Client: The target is a GPW/gp25 family protein from an uncultured Shewanella species.

Target sequence: MHKSFPFQINQYGHIQEADDDKHLRDMMEQILFTIPGERVNRPEFGCGVQLLVFGSIQAEMLSVKQSMIQIELQKYLGHLMQLQAVNITAHESQLDILIRYLPFVGDQAKEVVFTR

Starting minibinder: SDESFYFIRRFLKRLSEEDQEIIIHKLMKSLRKNFKAGKLNRESVEEFKEMLKILKEVIDPDNEKLQKFEKLLEKIEKKVEKREEEENQ

Consultant: All structures and binding outcomes here are computed predictions of the interface, untested by experiment.

Client: What happens with S4T and M51K in the binder?

Consultant: That mutant ranks far worse. In the starting design, Ser4 in helix 1 hydrogen-bonds to the backbone of target Leu51, and Met51 in helix 3 rests against target Met61. The mutant cannot be placed reliably. A charge beside that greasy methionine may be costly, but the swaps are not separated.

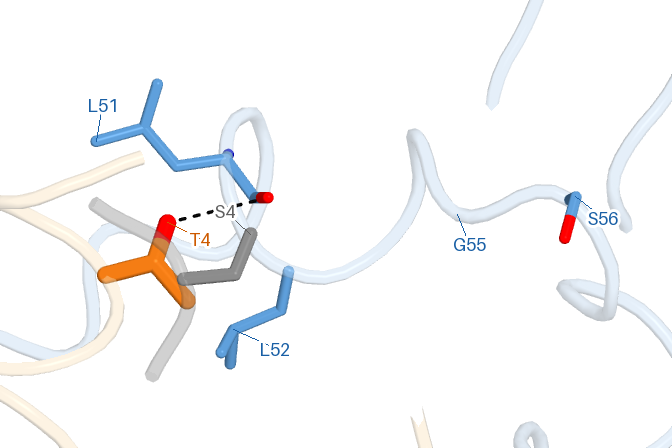
S4T near target Leu51 and Leu52, with the old side chain gray, the new one orange and target residues blue. Throughout, dashed lines are the polar contacts of just the one model drawn; the text goes by what most predictions agree on, which may be fewer bonds.

Client: And R10K, F11M and E47W?

Consultant: Predicted binding is much weaker. The binder's Arg10 only grazes the target, but Phe11 lies against target Met68 and Glu72, and Glu47 forms a salt bridge with target Lys65. With no dependable model of the mutant, the cause stays open.

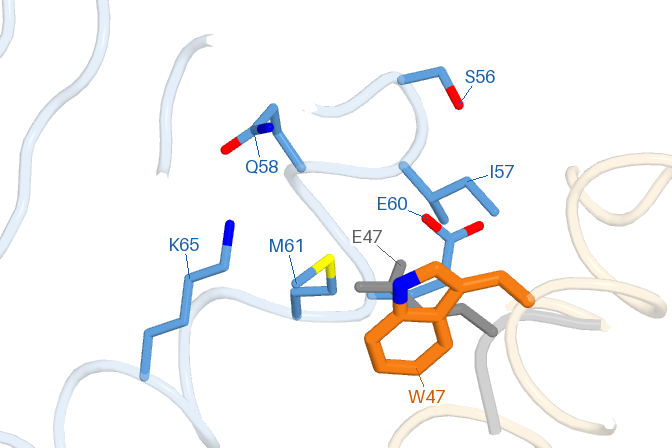
E47W beside target Gln58, Met61 and Lys65.

Client: How about R10P with K39Y?

Consultant: The pair ranks worse, with an uncertain binding position. Neither original residue makes much contact, so lost contacts explain little. Proline may disrupt helix 1.

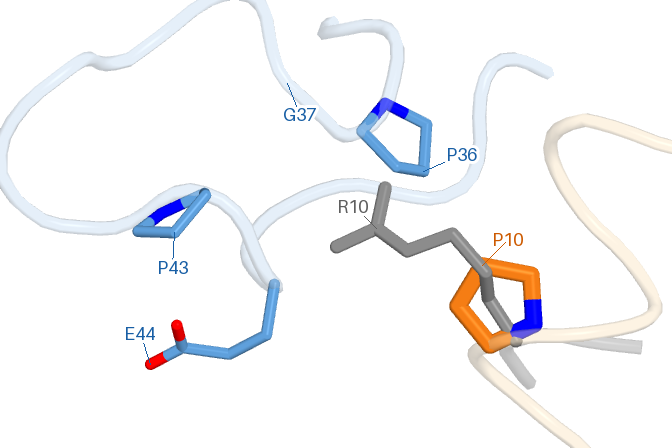
R10P near target Pro36 and Pro43.

Client: What do I23V, N34A and E47W do?

Consultant: They are predicted to be tolerated, without gain. In helix 2, Val23 keeps target Met68 but loses Ile71, while Ala34 still touches target Glu60. Trp47 trades the salt bridge for packing against target Met61 and Val64. Gains and losses may cancel, and the starting design stays.

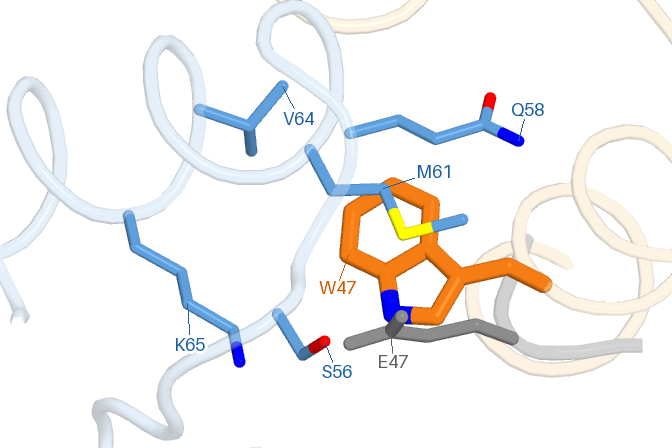
E47W among target Met61, Val64 and Lys65.

Client: And S4L, R10G and E47D?

Consultant: The ranking hardly moves, so none is kept. Leu4 replaces a backbone hydrogen bond with packing around target Leu51 and Leu52. Gly10 has no lasting contact, and the shorter Asp47 scarcely reaches the target, perhaps offsetting that packing.

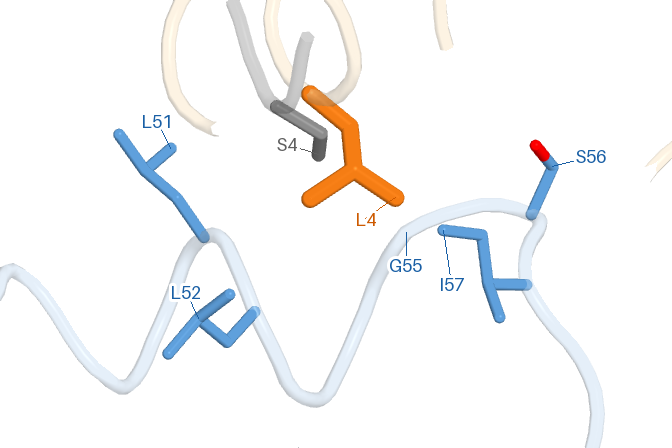
S4L beside target Leu51, Leu52, Gly55 and Ile57.

Client: What about F7E, E43Q and E47L?

Consultant: The predicted effect is negative, and no clear binding arrangement emerges. Originally, Phe7 covers target Pro36 and Glu43 brushes target Gln58. Putting a charge by that nonpolar proline could hurt, as could removing Glu47's salt bridge.

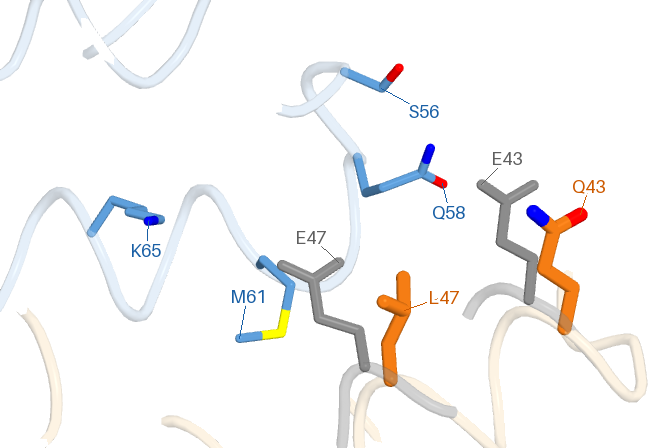
E47L and E43Q near target Gln58, Met61 and Lys65.

Client: How does R10E with R14A fare?

Consultant: It is predicted to destabilize the complex. Arg14 normally bonds to the backbone of target Glu44 and pairs with target Glu72. The mutant's placement is unreliable, but making helix 1 more negative plausibly suits these acidic neighbours poorly.

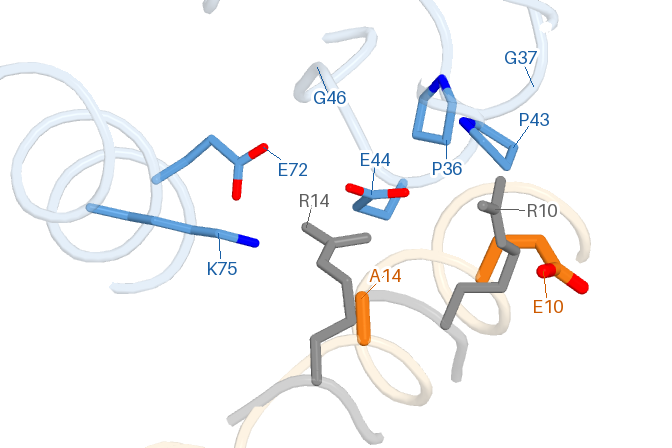
R14A and R10E near target Glu44, Glu72 and Lys75.

Client: And F7K, D19A and S44M?

Consultant: Together they are predicted to be severely damaging. They remove Phe7's ring from target Pro36, shorten Asp19 beside target Ile71, and delete the Ser44 hydroxyl that bonds to target Glu60. Any could matter, and the new contacts cannot be trusted.

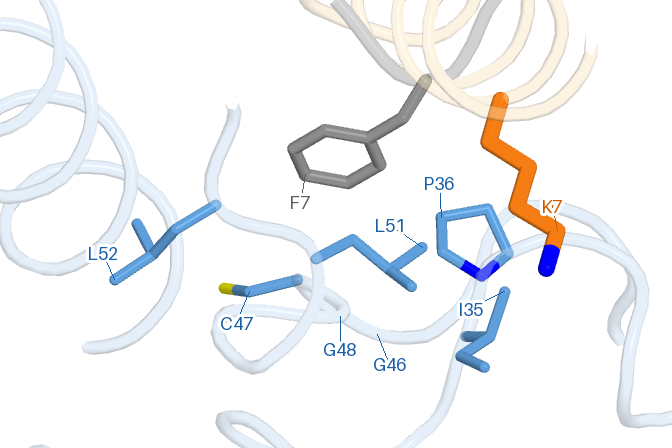
F7K among target Pro36, Leu51 and Leu52.

Client: What comes of S30R and L40H?

Consultant: Predicted binding is weaker. Both original residues meet target Glu60: Ser30 bonds to its backbone, and Leu40 leans on it from a loop. Arginine may be too bulky here, though the mutant gives no firm structure to check.

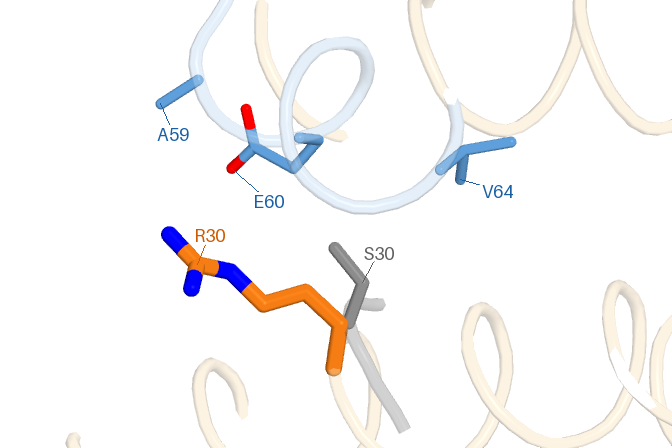
S30R beside target Glu60 and Val64.

Client: And D19F with E47K?

Consultant: This mutant ranks worse and has no well-defined placement. Asp19 originally touches target Ile71. Lys47 would put a like charge near target Lys65, a possible cause. The starting sequence remains the best design so far.

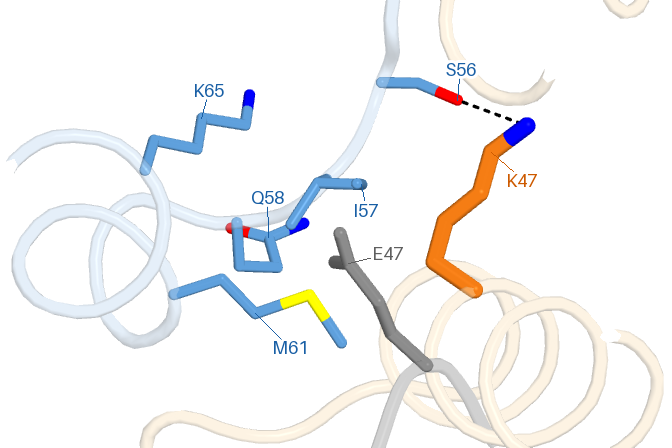
E47K near target Gln58, Met61 and Lys65.

Client: What about S4E, L15F and I22K?

Consultant: Predicted binding is stronger, and all three carry forward. Glu4 gives up the backbone bond to target Leu51, but touches target Leu52 and forms a salt bridge with target Lys65. In a binder loop, Phe15 settles against target Met68 and Ile71, where leucine only skimmed Ile71. Lys22 makes no lasting contact, so the other two seem likelier contributors.

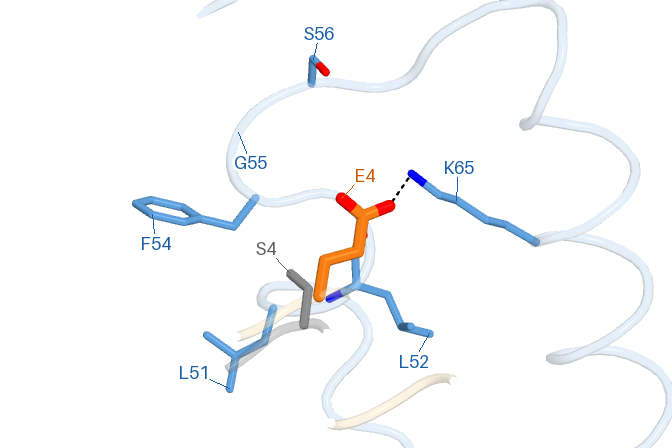
S4E beside target Leu51, Leu52 and Lys65.

Client: On that design, what do F11M and E47W do?

Consultant: They are predicted to stabilize the complex, and both are kept. Phe11 here touches target Cys47, Leu52 and Glu72, whereas flexible Met11 meets target Met68 and Glu72. Glu47, now touching only target Gln58, gives way to a tryptophan against target Met61 and Val64.

Both swaps ranked far worse alongside R10K in the starting design. Perhaps Arg10 matters, or Glu47 is easier to replace once Glu4 pairs with target Lys65.

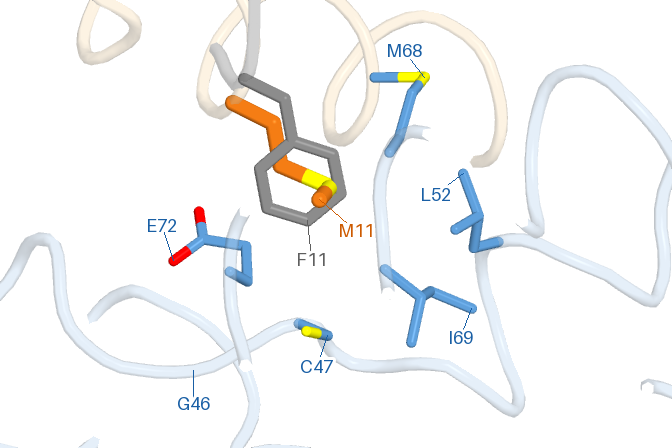
F11M among target Cys47, Leu52, Met68 and Glu72.

Client: And F15W with D19W?

Consultant: The mutant ranks worse than the best design so far. Trp15 retains phenylalanine's partners, reaches target Lys75 and hydrogen-bonds to target Glu72, while Trp19 stays on target Ile71. Met11 loses target Met68, which might reflect crowding, but the contacts give no clear explanation.

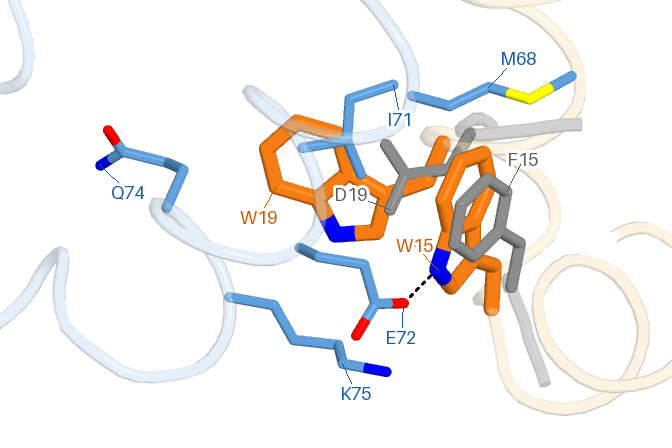
F15W and D19W near target Met68, Ile71, Glu72 and Lys75.

Client: How about S1D, E18K and K36R?

Consultant: The predicted effect is neutral, and they are left behind. None of these binder positions had a stable contact, and afterwards only Asp1 brushes the target, at Gly55.

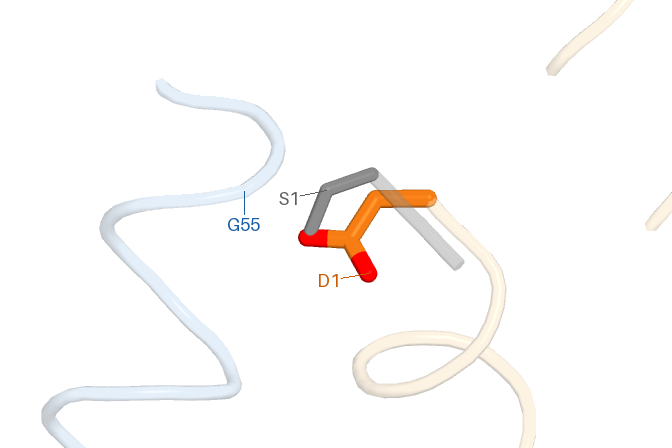
S1D near target Gly55.

Client: What happens with M11F and S44M?

Consultant: They are predicted to be damaging. Phe11 returns to target Cys47 and Leu52, leaving Met68. Met44 touches target Met61 but loses serine's hydrogen bonds to target Gln58 and Glu60, and binder Leu40 and Phe48 also leave that glutamate. Either swap could be responsible.

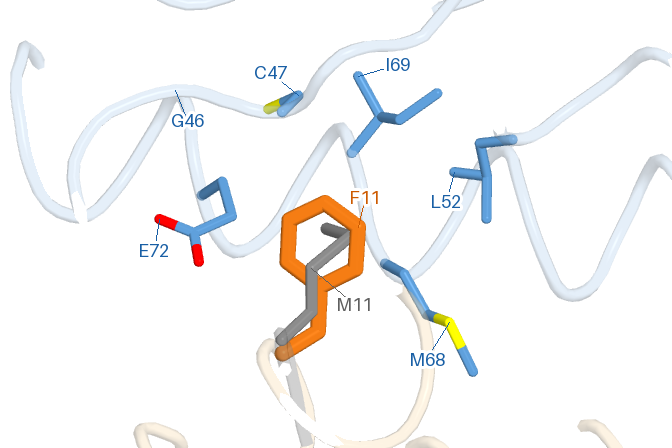
M11F among target Cys47, Leu52, Met68 and Glu72.

Client: And F7L with I23V?

Consultant: The pair ranks better and becomes the best design so far. Leu7 keeps target Pro36 and Leu51, exchanging target Ile35 for Leu52. Val23 keeps target Met68 while dropping Ser67 and Ile71. Smaller hydrophobic side chains may let the helices seat more comfortably, though neither swap is tested alone.

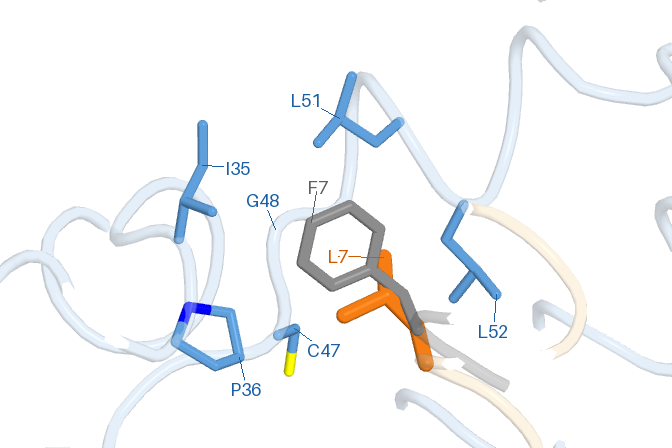
F7L beside target Ile35, Pro36, Leu51 and Leu52.

Client: What about K26V and K68M?

Consultant: Predicted binding is essentially unchanged, so neither is kept. Val26 in helix 2 retains target Val64 and Ser67 but loses Ser63, suggesting that lysine's charge matters little there. Binder position 68, in helix 4, has no steady contact either way.

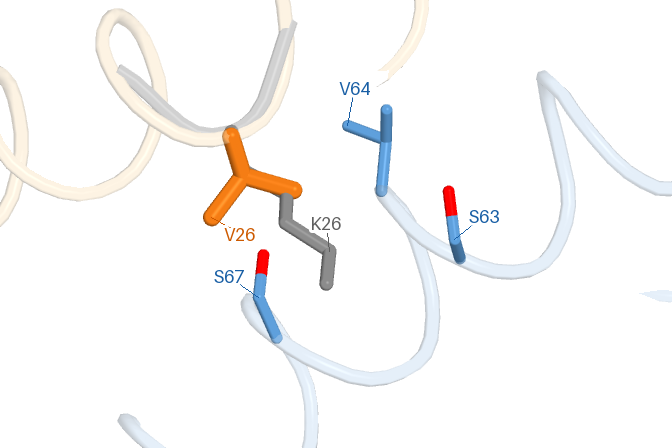
K26V near target Ser63, Val64 and Ser67.

Client: Which design is best overall?

Consultant: The one carrying S4E, F7L, F11M, L15F, I22K, I23V and E47W. It ranks far better than the start, and its interface is predicted with confidence.

Final sequence: SDEEFYLIRRMLKRFSEEDQEKVIHKLMKSLRKNFKAGKLNRESVEWFKEMLKILKEVIDPDNEKLQKFEKLLEKIEKKVEKREEEENQ

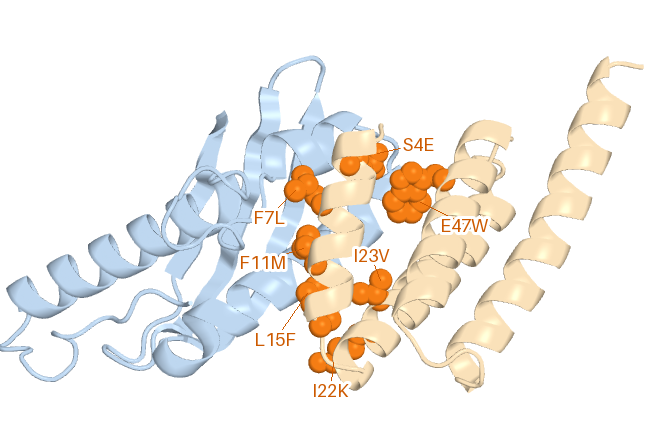
The final complex, with the target pale blue, the binder pale orange and side chains that differ from the start as orange spheres.

Client: So what does this target want from a binder?

Consultant: The predictions favor a fitted hydrophobic face. Binder Leu7 and Ile8 cover the target's Pro36, Leu51 and Leu52 patch. Binder Met11, Leu12, Phe15 and Val23 surround target Met68, and Trp47 lays an aromatic ring against target Met61 and Val64.

Around that face, they favor matched polar groups: an acid at position 4 for target Lys65, arginines at 10 and 14 for target Glu44 and Glu72, and small hydrogen-bonding residues at 30 and 44 for target Glu60.

They argue against charges at binder positions 7 and 51, proline in helix 1, removing both arginines, bulky residues at 30 or 44, and paired tryptophans at 15 and 19. Since every mutant combines swaps, these preferences are inferences and may depend on the surrounding sequence.